The starting design is a 94-residue minibinder that rests its first and third helices against the target, a cupin domain-containing protein from an Acidobacteriota bacterium.

Target sequence: MGPIRWEEIPREKIAEGVERQVIWGEKGTLARFFFAKGLHVAPHKHEAEQHTYVLEGRMRISAAGRDFELCAGEVLVIPTWIEHEVWFLEDCVVLDFFSPPREDWKEGRQAYLKGA

Starting binder: NPNEKKPMTPKQRKVLEEALKFSKGVVRDYAENPNQKGVNPADLAEYTAVYERFSPFVKARLAAGTISEAEIDEAIEMMDQLADVNGRILAPLL

Predicted starting complex, target first:
Amino acid sequence: MGPIRWEEIPREKIAEGVERQVIWGEKGTLARFFFAKGLHVAPHKHEAEQHTYVLEGRMRISAAGRDFELCAGEVLVIPTWIEHEVWFLEDCVVLDFFSPPREDWKEGRQAYLKGA
Amino acid sequence: NPNEKKPMTPKQRKVLEEALKFSKGVVRDYAENPNQKGVNPADLAEYTAVYERFSPFVKARLAAGTISEAEIDEAIEMMDQLADVNGRILAPLL
């Protein structure tokens, strides 16, 4: 164990306008995302409870029949299996913490590297 | 007159150029990674189909430098379709 610097973590392009850096713990996954202004994410859900901490920008989240607008310095906790839909109103930098870890993300990494 | 063509404003040009660039990037990414896990192939196909209408429509108007109100409405409809499908493409990745 030891300190990790975000600058040392590769920024993986996972889609147009979306980049991600991931740090794996035993009990959770910490991700730093970069989202382009104007992106929409259709309603989705997952097992992991999600702490969404906005570092930069402004975004809107619809969850549990409510709408939330988040700016820099604000956090929303999305409970396990709660469906959420997202709009990025500005370019955003977002920290997401997931518990349990996002094991589903490990499956796609092999295909993205091509010839693994 | 919604069919009257008028000179395209700088703002209209910028919006259309950015939409064209972004949508081309989406299609290119999937062409380079056709078996990307977690992305629904039907959504990729739908995006591509809309892009194939959108791209030549916008390129023609950018080249002409003119656009009518009806054509702006049609471009907006296609841009909304592209954004909606892209949102479905992104959802399983997040």

On the binder's first helix, Phe22 and Val26 lie against target Glu16, and Asp29 forms a salt bridge with target Lys13. The third helix runs past target Val41, Ala42 and His44, with binder Gly87 hydrogen-bonding backbone to backbone with Ala42. The binder's last residue, Leu94, nestles among target Phe33, Phe35 and Val41.

Every structure and outcome here comes from computation, and none from measurement. Each candidate makes substitutions in the binder and is compared with the baseline, the best design up to that point.

## Candidate 1

Problem: How does Val26→Asn + Ala83→Tyr rate as a modification?

Solution: Harmful to binding, by prediction. Asn26 adds a hydrogen bond to the backbone of target Glu16, and Tyr83 reaches target His40, but binder Leu90 loses touch with target Val41. That hydrophobic loss may outweigh the gains. The baseline stays.

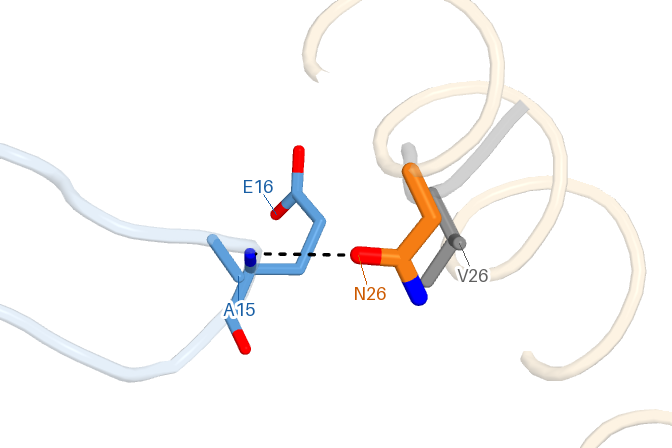
Val26→Asn beside target Ala15 and Glu16, with the old side chain gray, the new one orange and target residues blue. Only one of the repeated predictions is pictured each time, with dashes for its possible hydrogen bonds; the text counts only contacts that most of the models share.

## Candidate 2

Problem: Is Asn33→Arg + Gly87→Ala + Leu93→Thr worth making?

Solution: Probably not; binding is predicted to fall. Arg33 hydrogen-bonds to the backbone of target Lys13 and Ile14. Ala87 keeps its bond to target Ala42 and adds packing there, while Thr93, like the leucine, only grazes the target. These contacts do not explain the decline.

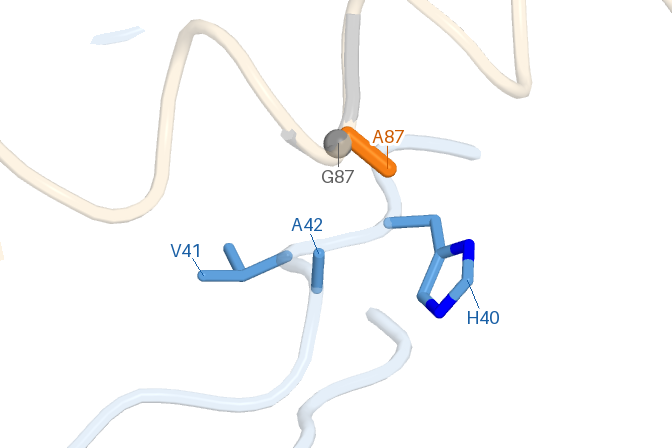
Gly87→Ala with target His40, Val41 and Ala42.

## Candidate 3

Problem: Plainly, does Asp29→Phe + Lys37→Glu help or harm?

Solution: It helps greatly in the prediction, and becomes the baseline. Asp29 pairs with target Lys13 but also sits near the like charge of target Glu16. Phe29 trades both for packing along target Lys13, Ile14 and Ala15, which plausibly suits this stretch better. Glu37 shares any credit, since it bonds to the backbone of target Gly108, which the lysine hardly reaches.

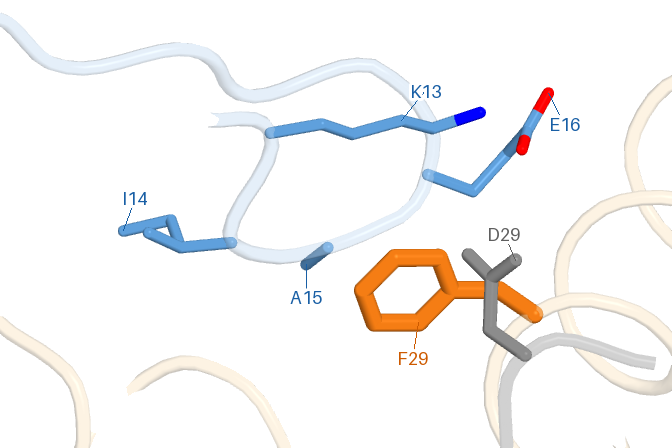
Asp29→Phe along target Lys13 through Glu16.

## Candidate 4

Problem: Is Lys11→Ala + Glu37→Gln + Leu90→Ile enhancing, neutral or detrimental?

Solution: Enhancing for predicted affinity, and all three carry forward. Gln37 leaves target Gly108 to bond with the backbone of target Asp104 and Trp105 and lean on the tryptophan. A neutral amide may be more comfortable than an acid near Asp104. Ile90 exchanges target Val18 for Ala15 while keeping Val41, and position 11 makes no lasting contact.

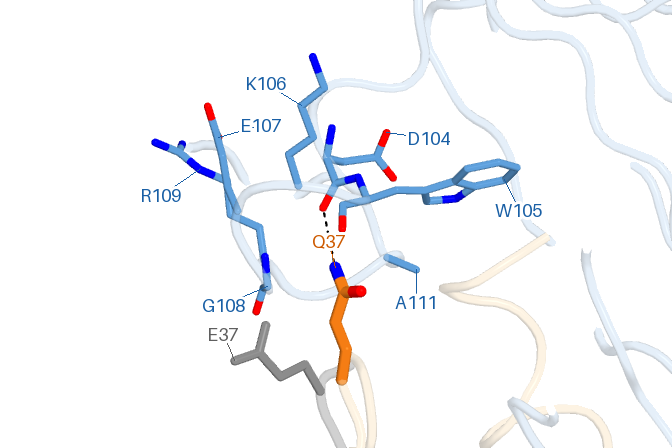
Glu37→Gln near target Asp104, Trp105 and Gly108.

## Candidate 5

Problem: How does Gln37→Tyr + Ala83→Tyr + Leu93→Arg rate?

Solution: Very harmful, the prediction says. Tyr37 abandons target Asp104 and Trp105 for target Glu12 and Ile14. Arg93 also bonds to Ile14, while binder Gln36 loses its hydrogen bond and packing there. The newcomers may crowd out the loop's hold, and Tyr83 touching target His40 does not compensate.

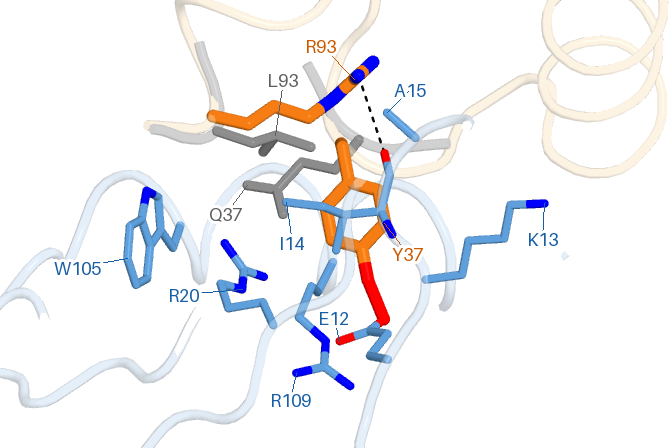
Gln37→Tyr + Leu93→Arg with target Glu12, Ile14 and Trp105.

## Candidate 6

Problem: Would Gln36→Ile + Asn86→Lys be worthwhile?

Solution: Probably not; a steep fall in binding is predicted. No reliable binding arrangement emerges, so new contacts cannot be read. Isoleucine cannot replace the side-chain hydrogen bond from Gln36 to the backbone of target Ile14, though the charge added near target Leu39 by Lys86 could also matter.

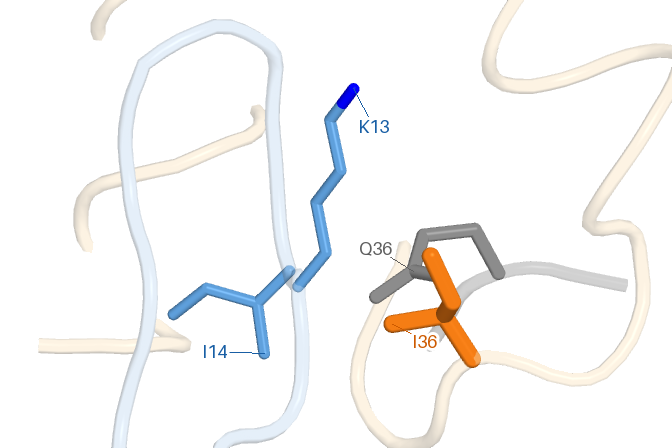
Gln36→Ile beside target Lys13 and Ile14.

## Candidate 7

Problem: Does Phe22→Trp + Leu94→Phe help or harm binding?

Solution: It is predicted to harm. Trp22 keeps target Glu16 and Leu39 and extends to Gly17 and Ala36. Phe94 keeps the leucine's partners and adds target Val18, His44 and His46. The larger rings touch more, so the contacts leave the loss unexplained.

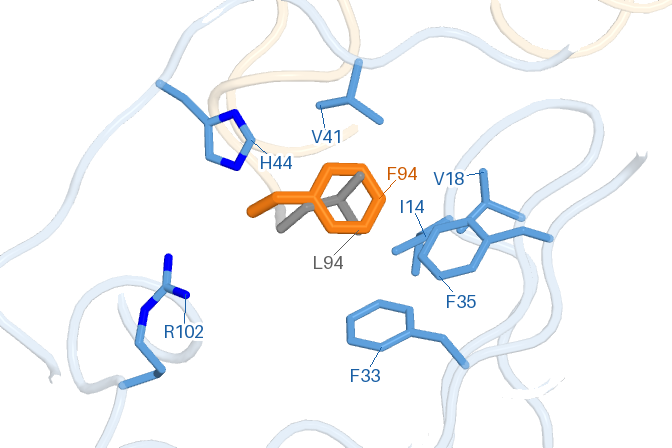
Leu94→Phe among target Val18, Phe33, Phe35, Val41 and His44.

## Candidate 8

Problem: How should Phe22→Asp + Asp43→Asn be classified?

Solution: Strongly detrimental to modelled affinity. Asp22 gives up the ring's packing on target Glu16 and Leu39 and brings a negative charge toward that glutamate. Binder Gln37 also loses its bond to target Asp104. Position 43 stays clear of the target, making Asp22 the likelier cause.

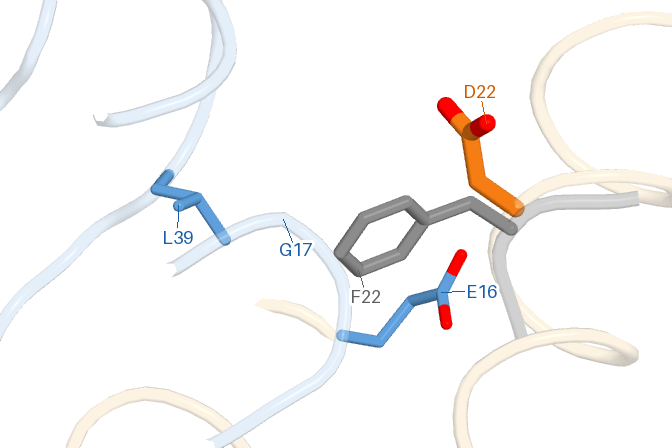
Phe22→Asp with target Glu16, Gly17 and Leu39.

## Candidate 9

Problem: What rating does Phe29→Leu + Ala83→Met + Leu94→Met earn?

Solution: Severely harmful to expected binding. Leu29 retains only target Ala15 from the strip that phenylalanine covers, and binder Gln36 and Gln37 both lose contacts. Those losses apparently outweigh Met83 reaching target His40 and Met94 spreading to target Val18 and His44.

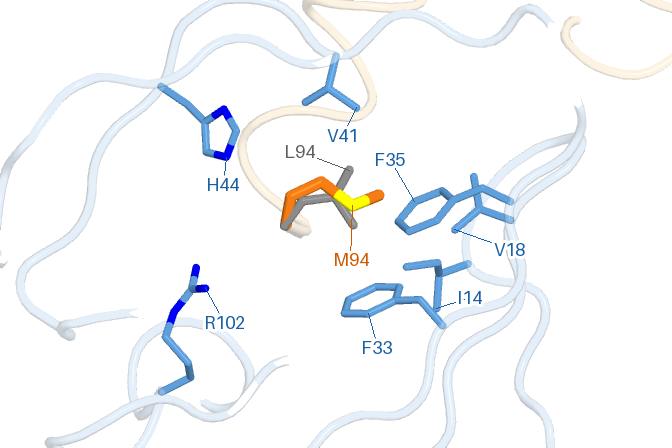
Leu94→Met among target Val18, Phe33, Phe35, Val41 and His44.

## Candidate 10

Problem: Is Asn35→Asp + Ala83→Arg worth it?

Solution: Probably, yes. A gain in binding is predicted, and both join the baseline. Arg83 lies against target His40, which alanine scarcely touches, while Asp35 makes no steady contact. Binder Ala91 regains target Ala42, and binder Leu93 adds a backbone bond to target Trp105. Tyrosine and methionine at 83 also reach His40 in losing candidates, so that contact alone guarantees nothing.

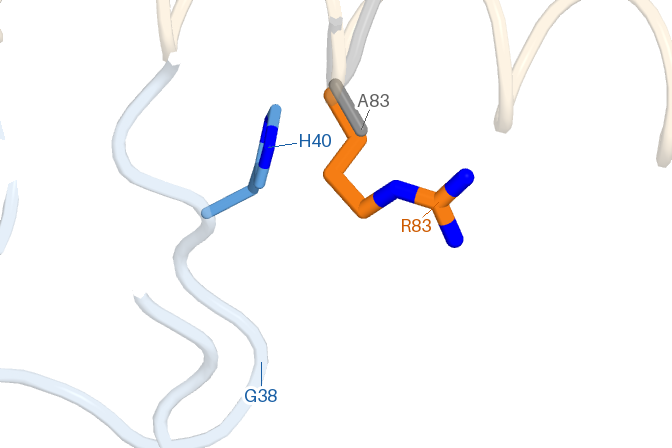
Ala83→Arg beside target Gly38 and His40.

## Candidate 11

Problem: Simply put, does Glu69→Asp + Gln81→Arg help or harm?

Solution: Neither, really; predicted binding is about the same. Both positions sit on the third helix without steady target contact before or after, which probably explains the indifference. Neither substitution is kept.

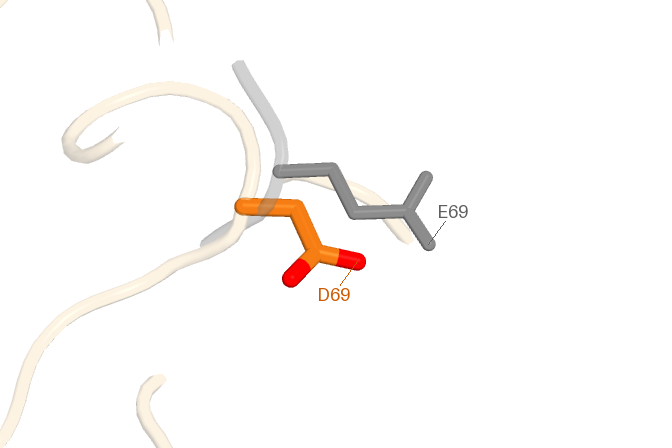
Glu69→Asp, with no target residue near enough to draw.

## Candidate 12

Problem: Is Gly25→His + Tyr30→Ile enhancing, neutral or detrimental?

Solution: Detrimental, as computed. His25 gains packing on target Glu16, but Ile30 loses the tyrosine's light touch on target Ile14 and Ala15. Binder Gln36 stops packing on Ile14, and binder Gln37 loosens from target Asp104 and Trp105, suggesting that changes in the first helix can unsettle the neighboring loop.

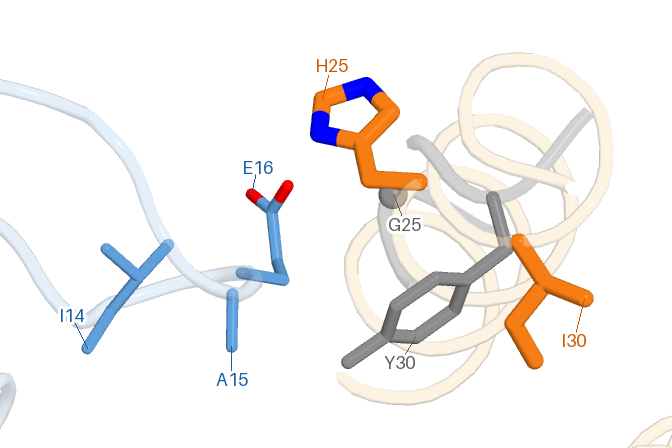
Gly25→His + Tyr30→Ile with target Ile14, Ala15 and Glu16.

## Candidate 13

Problem: How does Gln36→Met + Asn86→Tyr rate as a modification?

Solution: Harmful to binding, most likely, on the prediction. Tyr86 bonds to the backbone of target Glu16 and packs against it and target Leu39. Met36, however, lacks the amide that bonds to target Ile14 and merely brushes it, and binder Gln37 loses contacts too. The loop seems to lose more than the helix gains.

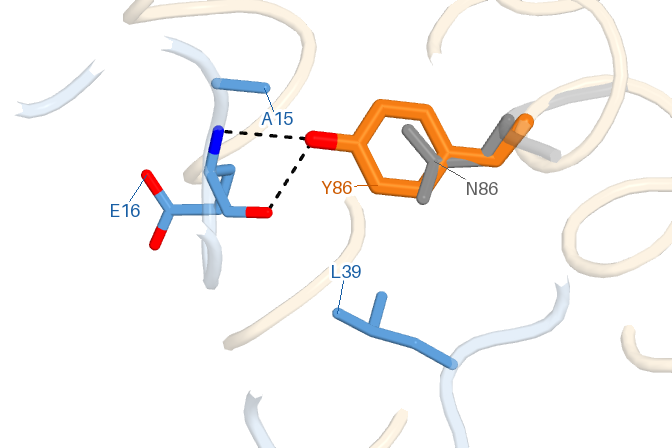
Asn86→Tyr with target Ala15, Glu16 and Leu39.

## Candidate 14

Problem: Is there a case for Phe29→Leu + Leu93→Lys?

Solution: Probably not; weaker binding is expected. Lys93 preserves the leucine's contacts with target Ile14 and Trp105. Leu29 touches target Lys13 and Ala15 but misses Ile14, and both binder Gln36 and Gln37 lose packing. Leucine again looks an incomplete replacement for the ring, though it is never tested alone.

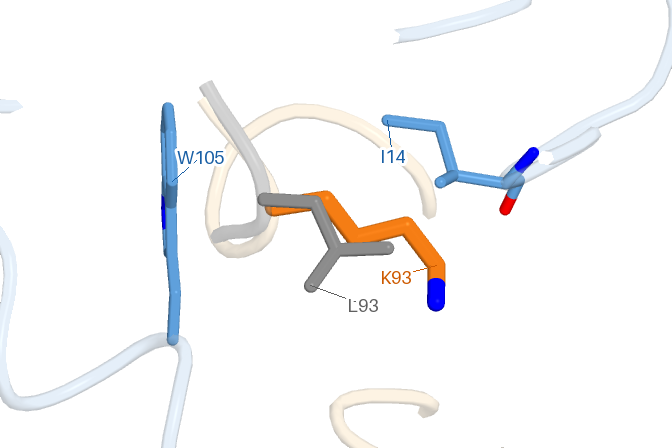
Leu93→Lys with target Ile14 and Trp105.

## Candidate 15

Problem: Does Ala91→Ile + Pro92→Val help or harm?

Solution: It harms predicted binding badly. Ile91 meets the same target Ala42 and His44 as alanine, and Val92 loses the proline's faint contact with target Arg102 and Asp104. Binder Gln36 and Gln37 lose contacts as well. Extra bulk or a reshaped helix end may shift how the binder sits.

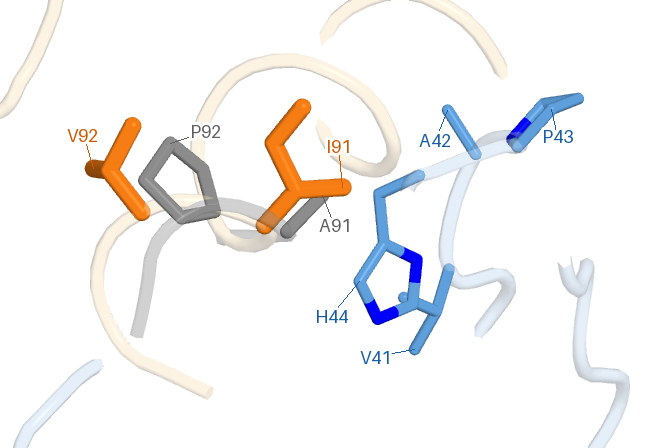
Ala91→Ile + Pro92→Val along target Val41 through His44.

## Candidate 16

Problem: How is Leu93→Phe + Leu94→Ala best classified?

Solution: Detrimental to predicted affinity. Ala94 keeps target Val41 and the backbone bond to target Arg102, but no longer reaches target Phe33 and Phe35, probably leaving that greasy pocket underfilled. Phe93 swaps target Ile14 and Trp105 for a backbone bond to target Arg20, and binder Gln36 and Gln37 loosen again.

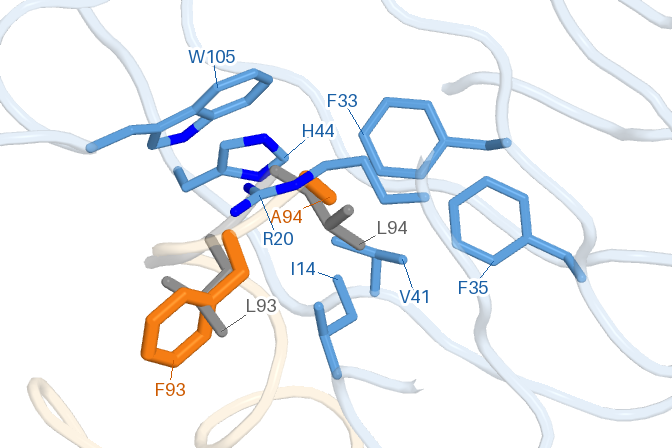
Leu93→Phe + Leu94→Ala with target Ile14, Arg20, Phe33, Phe35 and Val41.

## Candidate 17

Problem: How does Phe22→Tyr + Val26→Arg + Leu94→Gln rate?

Solution: Very harmful, by prediction, with no trustworthy placement on the target. All three make nonpolar contact residues more polar, two beside target Glu16 and one against target Phe33 and Phe35. That may cost hydrophobic packing, but the blame cannot be divided.

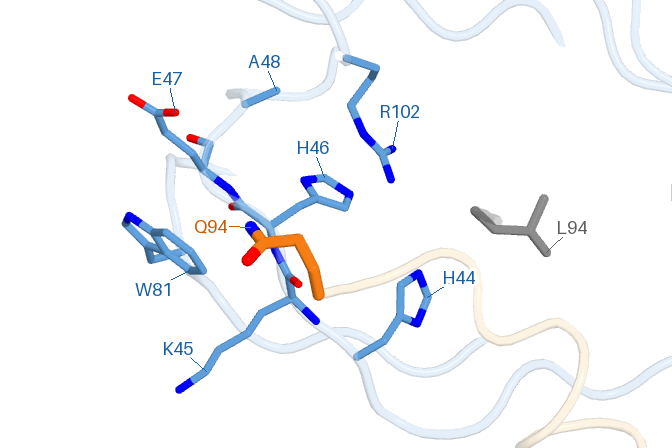
Leu94→Gln laid onto the baseline's pose, near target His44, His46 and Arg102.

## Candidate 18

Problem: Is Gln36→Trp + Gly87→Phe worth making?

Solution: Probably not; binding is predicted to drop sharply, and the complex cannot be modelled with confidence. Trp36 removes the amide that holds target Ile14, and Phe87 puts a large ring where the binder's backbone meets target Ala42. Either could disrupt the fit.

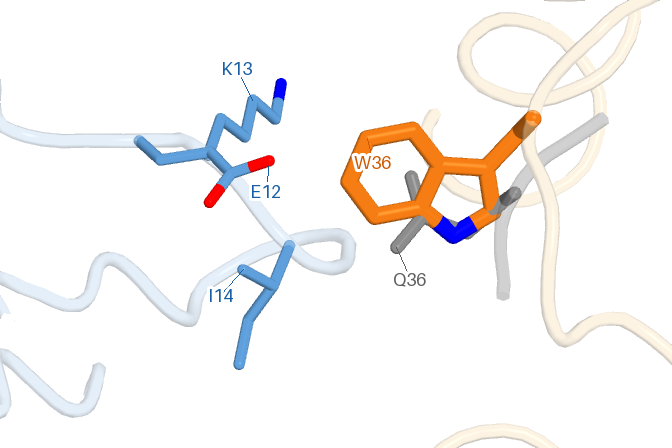
Gln36→Trp beside target Glu12, Lys13 and Ile14.

## What the predictions favor

Candidate 10 is the best design overall, with a confidently modelled interface and far better predicted binding than the start. It carries Lys11→Ala + Asp29→Phe + Asn35→Asp + Lys37→Gln + Ala83→Arg + Leu90→Ile.

Final binder: NPNEKKPMTPAQRKVLEEALKFSKGVVRFYAENPDQQGVNPADLAEYTAVYERFSPFVKARLAAGTISEAEIDEAIEMMDQLRDVNGRIIAPLL

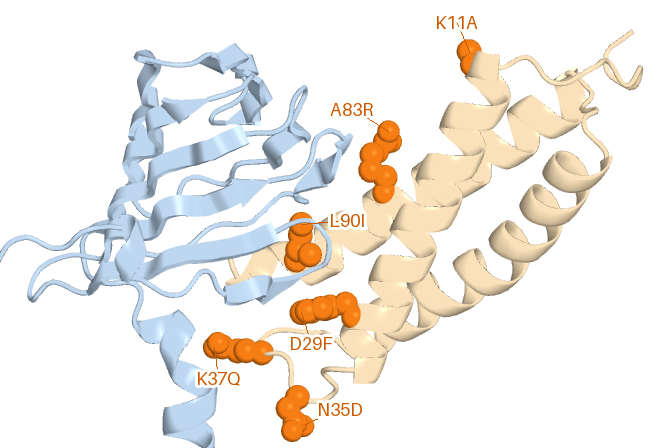
The final complex, with the target pale blue, the binder pale orange and side chains that differ from the start as orange spheres.

Because substitutions come in groups, these preferences are inferences. On the binder's first helix, the predictions favor phenylalanine at 29 over target Lys13 to Ala15, with nonpolar Phe22 and Val26 against target Glu16. In the loop, they favor glutamines at 36 and 37, whose amides hold the target backbone at Ile14 and at Asp104 and Trp105. Weakening those contacts accompanies many of the losses.

Along the third helix, they favor small residues at 87 and 91 beside target Ala42, arginine at 83 on target His40, and aliphatic side chains at 90 and 93 on target Ala15 and Ile14. Leucine at 94 suits the pocket formed by target Phe33, Phe35 and Val41.

They disfavor acids facing target Glu16, replacing binder Gln36, shrinking binder Phe29 or Leu94, and adding bulk merely to touch more of the target.